# Side-chain swaps in a minibinder against a YdhG-like protein

The target is a YdhG-like domain-containing protein, possibly just one domain of it. Its site combines aromatic residues from helices and strands with loops rich in polar side chains. The binder has 70 residues and meets the site mainly through its first helix.

Target sequence: MAHKTIKSYLASLSAERLEMVEAIRAVIAKNIGPQFEEGMQYGMPAWYLPHSEYEHGYHCDPKQPLPFASVASQKSHVGIYLFCIYCAPEEQERFVAEWKKTGCRLDMGKSCIRVKSFDQVPLPVIGRAIKRATAKKFVKAYEAVIPDAVKKKRAAKAKP

Starting binder: MKKPTPKEKFLLQFFYFQFDLTFQENLANPKFYYPEDLSEEQLEKVAEDFKKSGTPYIEEELELFYKFIK

Here is the predicted structure of the unmutated complex.
Amino acid sequence: MAHKTIKSYLASLSAERLEMVEAIRAVIAKNIGPQFEEGMQYGMPAWYLPHSEYEHGYHCDPKQPLPFASVASQKSHVGIYLFCIYCAPEEQERFVAEWKKTGCRLDMGKSCIRVKSFDQVPLPVIGRAIKRATAKKFVKAYEAVIPDAVKKKRAAKAKP
Amino acid sequence: MKKPTPKEKFLLQFFYFQFDLTFQENLANPKFYYPEDLSEEQLEKVAEDFKKSGTPYIEEELELFYKFIK
């Protein structure tokens, strides 16, 4: 079922999954920069740079705003997508070290962090990682990695 | 075994995000596995299904995916 609002999405969750998703949403919202917007993206509660803040949008799907973070209740876990921890190798190293220092299990797949229970979510570690990733830093890192062919298309399109 | 550079790793996160969006609907399928749980051969079969799914992707990122699953 495709939910159009975060409220509708949250209403669909079990009590346990709601507690986890809401706690993660709260820590991200508290720490995220003012340029980011919260909404539904790809069927998940998400934070993104709206087109008013980043006109090009998401390079894979330019009609979508540039994704930054998202959280979803999935079949076997809550998935947490944090693009900001990949902006620099020292950022990923710091995030992993801080998470492990809490004693919580870290199940970090190719795409997302997977958490199975509320007590295994070190909310302060997530909050600090979000706070370090300003919109300016994120856009700079993002622009540095998207393929040159994408940038050429954007430059050609901008010429009248 | 080779590792992606930090920039390749960041770019691959967007590809794995797109890949994972396709698999979210497939998570109801009891045979579905995460990419890191699949053999190279299984990943190639799943990647062909991904290419047909309509989920948007950048071909250069798919090439990076194949480079680093071997």
């Amino acid at each position: 079922m495709a939910h159009k609002t975060i409220k509708s999405y949250l209403a669909s969750l079990s009590a346990e999954r709601l507690e986890m998703v809401e706690a993660i949403r709260a820590v991200i919202a508290k720490n995220i920069g003012p340029q980011f917007e919260e909404g539904m993206q790809y069927g998940m509660p998400a934070w993104y740079l709206p087109h008013s803040e980043y006109e090009h949008g998401y390079h894979c799907d330019p009609k979508q705003p540039l994704p930054f973070a998202s959280v979803a209740s999935q079949k076997s876990h809550v998935g947490i997508y944090l693009f900001c921890i990949y902006c620099a190798p020292e950022e990923q190293e710091r995030f992993v070290a801080e998470w492990k220092k809490t004693g919580c299990r870290l199940d970090m797949g190719k795409s997302c962090i997977r958490v199975k229970s509320f007590d295994q979510v070190p909310l302060p570690v997530i909050g600090r990682a979000i706070k370090r990733a300003t919109a300016k830093k994120f856009v700079k890192a993002y622009e540095a990695v998207i393929p040159d062919a994408v940038k050429k298309k954007r430059a050609a399109k901008a010429k009248p | 075994m080779k590792k992606p550079t930090p920039k390749e790793k960041f770019l691959l996160q967007f590809f794995y995000f797109q890949f994972d969006l396709t698999f979210q609907e497939n998570l109801a399928n009891p045979k579905f596995y995460y990419p890191e749980d699949l053999s190279e051969e299984q990943l190639e079969k799943v990647a062909e299904d991904f290419k047909k799914s309509g989920t948007p992707y950048i071909e250069e990122e798919l090439e990076l995916f194949y480079k680093f699953i071997k």

All structures and outcomes here are inferred from computational prediction rather than measured. Each round makes several swaps in the template, meaning the best binder so far, and is compared with it.

## The loop after helix 1 and the Phe10 pocket

Taken together, leucine 27 to isoleucine and glutamate 36 to lysine appear binding-neutral in the prediction. Position 27 leaves target Gln74. Position 36 gives up a salt bridge to target Arg114, a hydrogen bond to the Lys110 backbone and its packing on Gly109 and Lys110. Lysine should suit this positive patch poorly, so the neutral result suggests these contacts are dispensable here. The template stays.

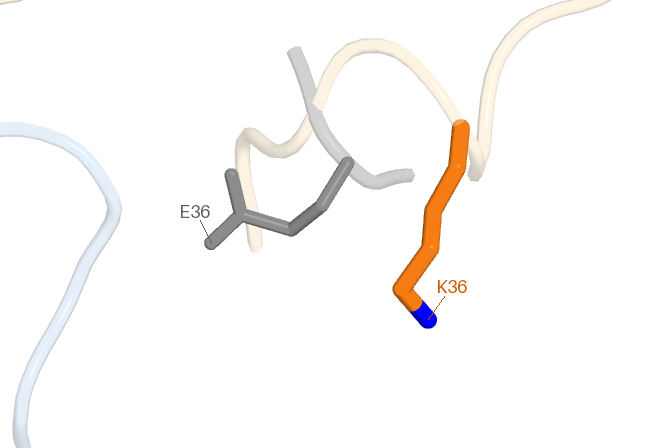
Glutamate 36 to lysine, with the old binder overlaid on the new pose and no target residue near enough to draw; close-ups show old side chains in gray, new ones in orange and target residues in blue. In every panel, a dashed line is a polar contact in that particular model; the discussion ignores those that don't recur across predictions.

In the variant with phenylalanine 32 to histidine and tyrosine 33 to proline, the predicted hold on the target is stronger. Neither position keeps a steady contact before or after, so the interface offers no explanation. Proline may restrain the loop, but its effect is not isolated. Both swaps enter the template.

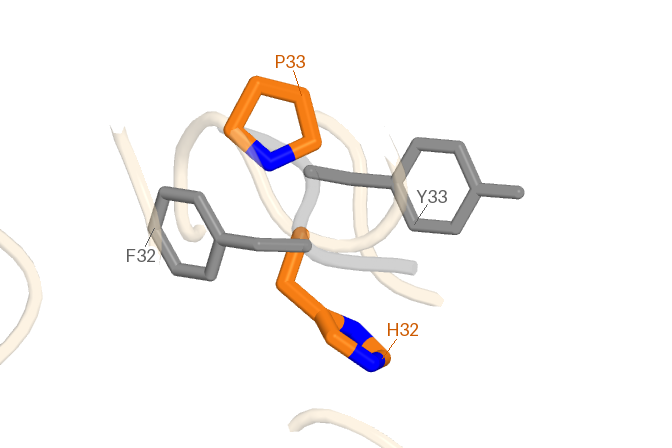
Phenylalanine 32 to histidine and tyrosine 33 to proline, with no target residue near enough to draw.

With the template as the baseline, lysine 7 to arginine and phenylalanine 10 to tryptophan sharply lower predicted affinity, leaving no reliable pose. Binder Lys7 rests on target Val145, while binder Phe10 fills a pocket of target Phe83, Tyr86, Cys87, Phe138, Ala141, Tyr142 and Val145. Tryptophan's double ring may be too bulky for it, although the arginine could contribute. Neither swap is kept.

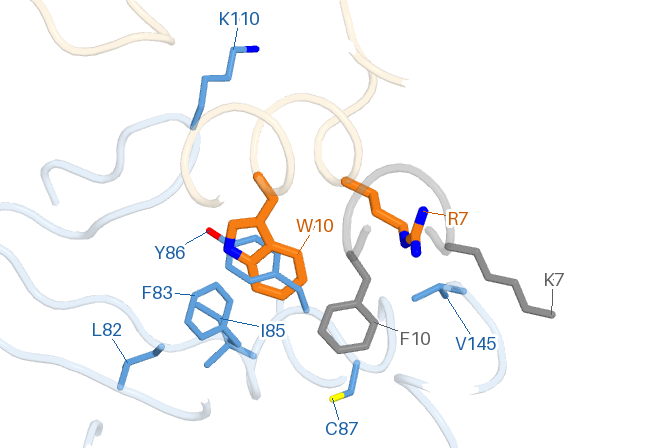
Phenylalanine 10 to tryptophan and lysine 7 to arginine, overlaid on the earlier pose near target Phe83, Tyr86, Cys87 and Val145.

Consider histidine 32 to phenylalanine with isoleucine 69 to methionine, which tends to worsen predicted binding. Position 32 still makes no steady contact, and either residue at 69 only grazes target Lys110. The partial reversal of round 2 hints that histidine is preferable at 32, but the contacts do not say why. The template stands.

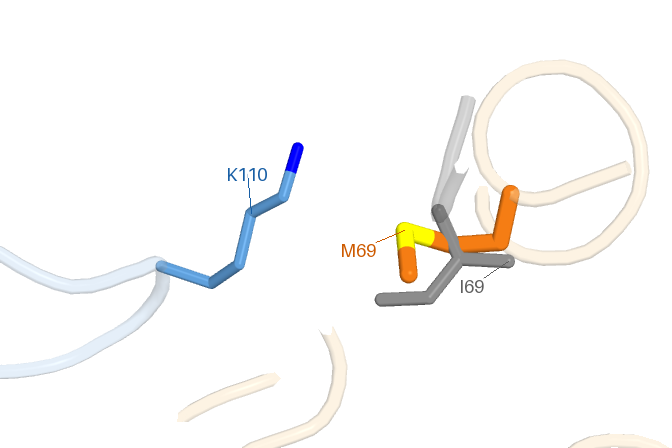
Isoleucine 69 to methionine beside target Lys110.

Against the target, the variant with proline 35 to tryptophan and glutamate 40 to arginine is predicted to perform better than the template. The new Trp35 reaches target Lys110, which proline did not, and binder Asp20 gains packing on target Ser111. An indole ring suits lysine's long aliphatic chain and may explain the gain, though Arg40 could help without contacting the target. Both are carried forward.

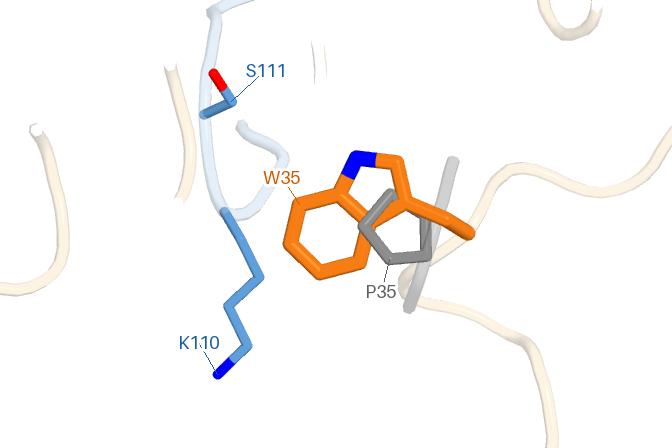
Proline 35 to tryptophan near target Lys110 and Ser111.

## Helix 1 and its surroundings

For glutamine 13 to histidine with phenylalanine 14 to leucine, the predicted verdict is strongly unfavorable. His13 keeps glutamine's contacts with target Phe83, Tyr86 and the Lys110 backbone, and adds Ser111. Leu14 retains target His59, Phe83 and Tyr142 but loses Tyr58. Binder Lys9 also releases target Tyr86 and Gln92, and binder Phe10 releases target Phe83, suggesting that the helix sits less snugly. Both swaps are dropped.

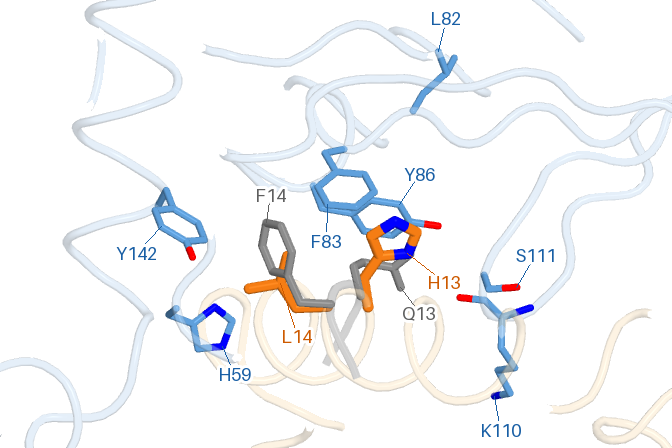
Glutamine 13 to histidine and phenylalanine 14 to leucine among target His59, Phe83, Tyr86, Lys110 and Tyr142.

Taken as a pair, glutamine 24 to phenylalanine and glutamate 60 to aspartate appear to strongly disfavor binding, and the prediction settles on no dependable pose. In the template, Gln24 lies against target Gln74 and Glu60 against target Pro147. A ring may fit the polar edge poorly, or aspartate may be too short to cover the proline. The template is retained.

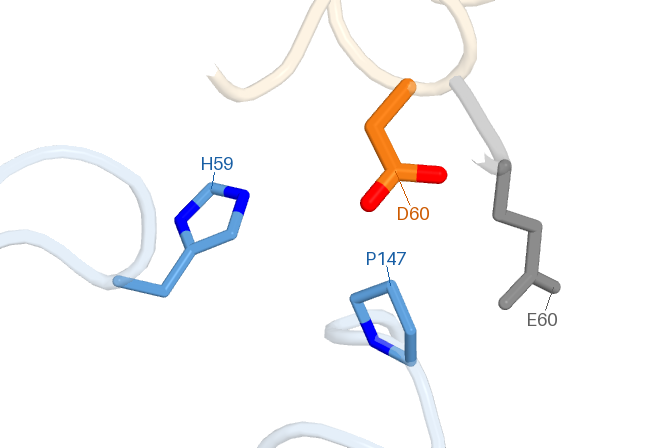
Glutamate 60 to aspartate, overlaid on the earlier pose near target His59 and Pro147.

With lysine 31 to glutamate, tryptophan 35 to proline and isoleucine 69 to arginine, the modelled hold is much weaker. Positions 31 and 69 make no steady contact in either form. Position 35 loses target Lys110, binder Glu36 loses its hydrogen bond to that residue's backbone, and binder Asp20 leaves target Ser111. This fits a useful role for Trp35, though two charge changes accompany its removal. None is adopted.

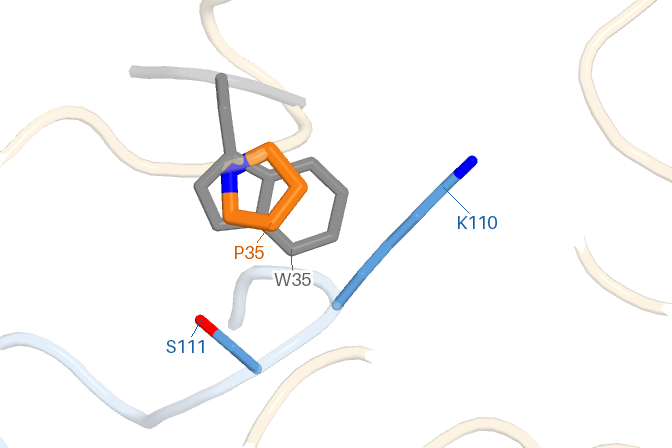
Tryptophan 35 to proline near target Lys110 and Ser111.

Relative to the template, threonine 22 to phenylalanine, glutamate 44 to leucine and isoleucine 69 to methionine raise predicted affinity. None of these positions steadily touches the target, before or after. Elsewhere, binder Pro56 gains target Tyr42 and binder Gln18 loses target Cys60. The more hydrophobic residues at 22 and 44 might firm up the binder's own fold, but the contacts leave the cause open. All three join the template.

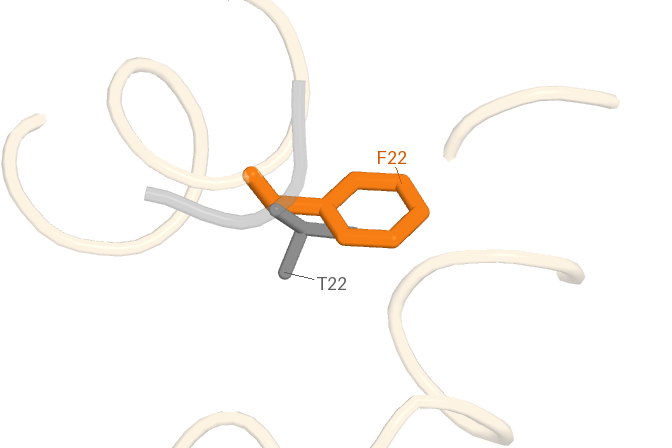
Threonine 22 to phenylalanine, with no target residue near enough to draw.

## Helix 3 and the margins of the site

Next come glutamine 24 to glutamate and glutamate 60 to methionine, which tend to leave predicted binding alone. Glu24 keeps target Gln74 and adds packing and backbone hydrogen bonds with target Lys75. Met60 covers target Pro147 as glutamate did, suggesting that this contact needs no charge. The extra bonds bring no net gain, and the template stays.

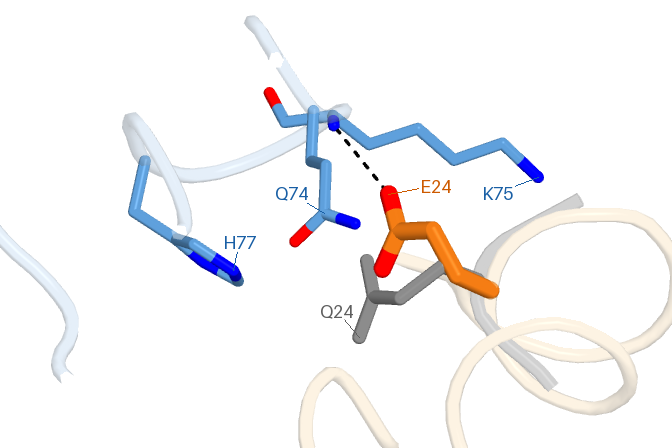
Glutamine 24 to glutamate beside target Gln74, Lys75 and His77.

The variant with phenylalanine 10 to serine, tyrosine 16 to arginine and glutamate 60 to arginine is predicted to perform far worse than the template, with no trustworthy pose. Serine is too small and polar to fill the Phe10 pocket, the likeliest cause. Arginine also replaces a ring lying on target Lys110 and Ser111, bringing like charges together, and reverses the charge beside target Pro147. All are discarded.

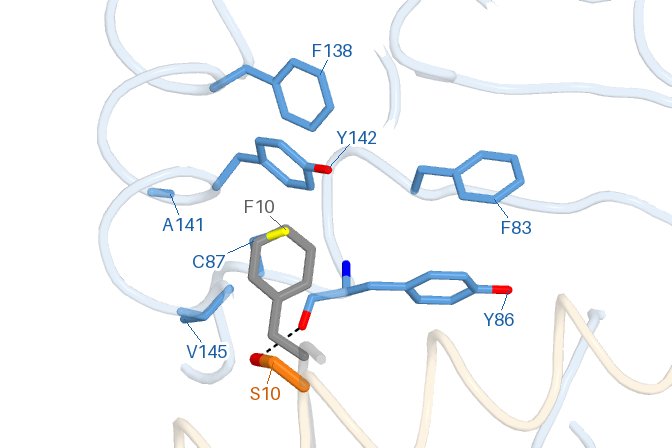
Phenylalanine 10 to serine amid target Phe83, Tyr86, Cys87, Phe138, Ala141, Tyr142 and Val145.

For leucine 11 to tyrosine with glutamate 61 to tyrosine, the computed verdict is strongly unfavorable. Tyr11 adds target His59 and Ile146 to leucine's partners, Val145 and Pro147. Tyr61 keeps the hydrogen bond to target His59 and adds Cys60. However, binder Ile58 loses target His59 and Cys60, and binder Pro56 loses target Tyr42. The two rings may crowd out the neighboring binder loop. The template stands.

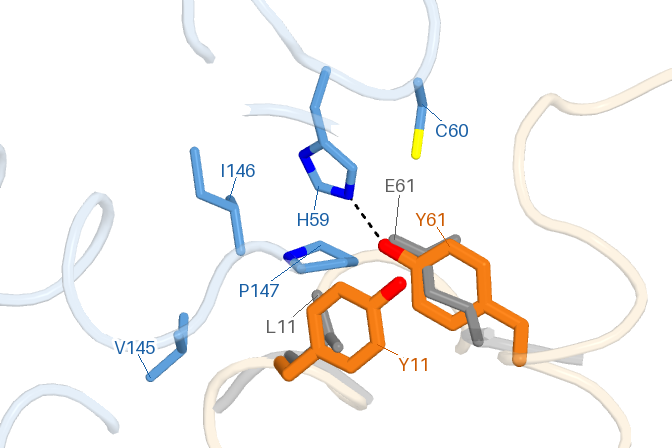
Leucine 11 to tyrosine and glutamate 61 to tyrosine around target His59, Cys60, Val145, Ile146 and Pro147.

Together, aspartate 20 to glutamate, glutamate 60 to leucine and glutamate 61 to methionine appear to strongly disfavor predicted binding. Glu20 still hydrogen-bonds to target Tyr81 and adds a bond to Ser111, but binder Leu21 loses target Met44 and Tyr81, and binder Gln24 loses target Gln74. The longer acid may lift this end of helix 1. Leu60 retains target Pro147, while Met61 forfeits the hydrogen bond to target His59. None is kept.

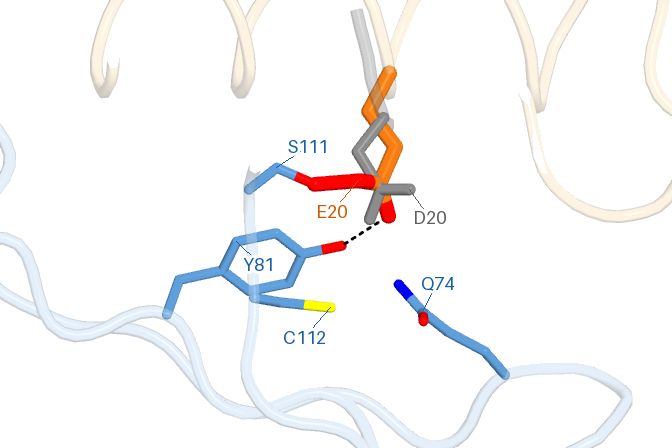
Aspartate 20 to glutamate near target Gln74, Tyr81, Ser111 and Cys112.

## The aromatic face of helix 1

With phenylalanine 14 to leucine and glutamate 36 to valine, the predicted hold is weaker. Leu14 trades packing on target Tyr58 for a backbone hydrogen bond, and binder Phe10 loses target Phe83, as in round 6. Val36 packs on target Gly109 and Lys110 but lacks glutamate's hydrogen bond and salt bridge. Since round 1 tolerates losing those, the missing ring at 14 is the likelier cause. The template is retained.

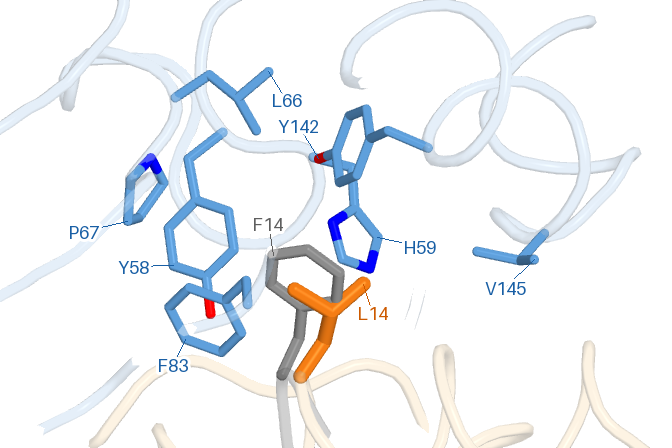
Phenylalanine 14 to leucine among target Tyr58, His59, Phe83 and Tyr142.

Compared with the template, glutamine 13 to tyrosine and phenylalanine 17 to aspartate greatly lower predicted affinity, and no credible pose emerges. Binder Phe17 covers target Tyr42, Met44, Tyr81 and Phe83, a largely nonpolar surface where a carboxylate would be costly to bury. Tyrosine may also be too large where Gln13 fits against target Phe83, Tyr86 and the Lys110 backbone. Both are dropped.

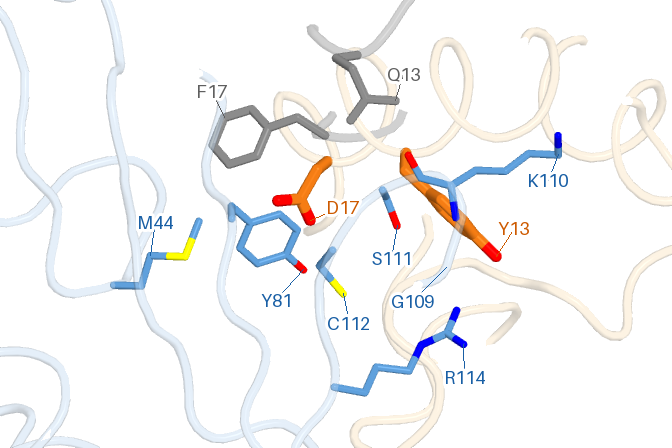
Phenylalanine 17 to aspartate and glutamine 13 to tyrosine, overlaid on the earlier pose near target Met44, Tyr81, Lys110 and Ser111.

Consider phenylalanine 10 to tyrosine, phenylalanine 17 to tyrosine and leucine 21 to valine, which tend to leave predicted binding unchanged. Tyr10 holds target Tyr86, Cys87, Ala141 and Val145 but loses Phe83, Phe138 and Tyr142. Tyr17 keeps phenylalanine's partners and adds target Pro67. Val21 retains only target Met44, losing Tyr42 and Tyr81, while binder Trp35 gains a hydrogen bond to target Ser111. Keeping six-membered rings at 10 and 17 apparently preserves enough of the fit. The template stays.

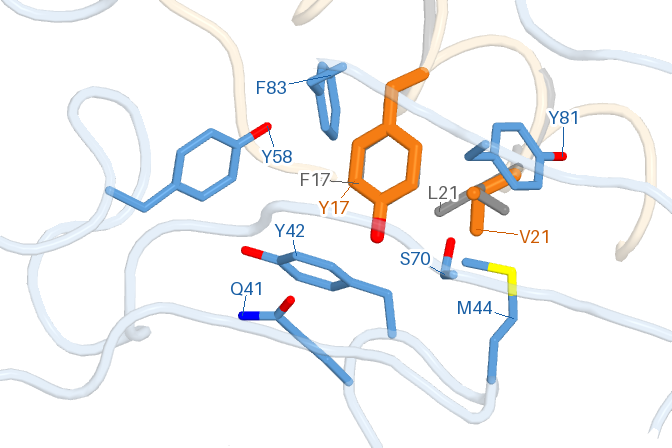
Phenylalanine 17 to tyrosine and leucine 21 to valine near target Tyr42, Met44, Tyr81 and Phe83.

## The interface as a whole

The best design is the round 9 template, which adds Phe22, His32, Pro33, Trp35, Arg40, Leu44 and Met69 to the starting binder. It has a confidently modelled interface and is predicted to bind far better than the start.

Final binder: MKKPTPKEKFLLQFFYFQFDLFFQENLANPKHPYWEDLSREQLLKVAEDFKKSGTPYIEEELELFYKFMK

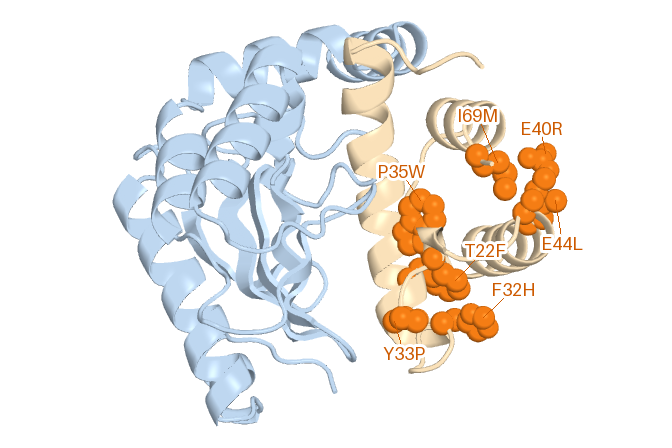
The final complex, with the target in pale blue, the binder in pale orange and side chains that differ from the start as orange spheres.

Because every round combines swaps, individual preferences remain inferences. The predictions favor an aromatic stripe on binder helix 1 around target Phe83: phenylalanine at 14, and phenylalanine or tyrosine at 10 and 17. Beside it, they favor Gln13 bonding to the target Lys110 backbone, a short acid at 20 for target Tyr81, and a modest aliphatic residue at 11. At the margins, they favor Trp35 on target Lys110 and Glu61 bonding to target His59, while positions 24, 36 and 60 accept some substitutions.

The predictions argue against tryptophan or serine at 10, leucine at 14, charge at 17, rings at 13 and added bulk around target His59. Extra contacts alone do not ensure a better prediction, and most retained swaps make no steady contact with the target. The favored approach is to preserve the helix 1 face and refine the loop and scaffold around it.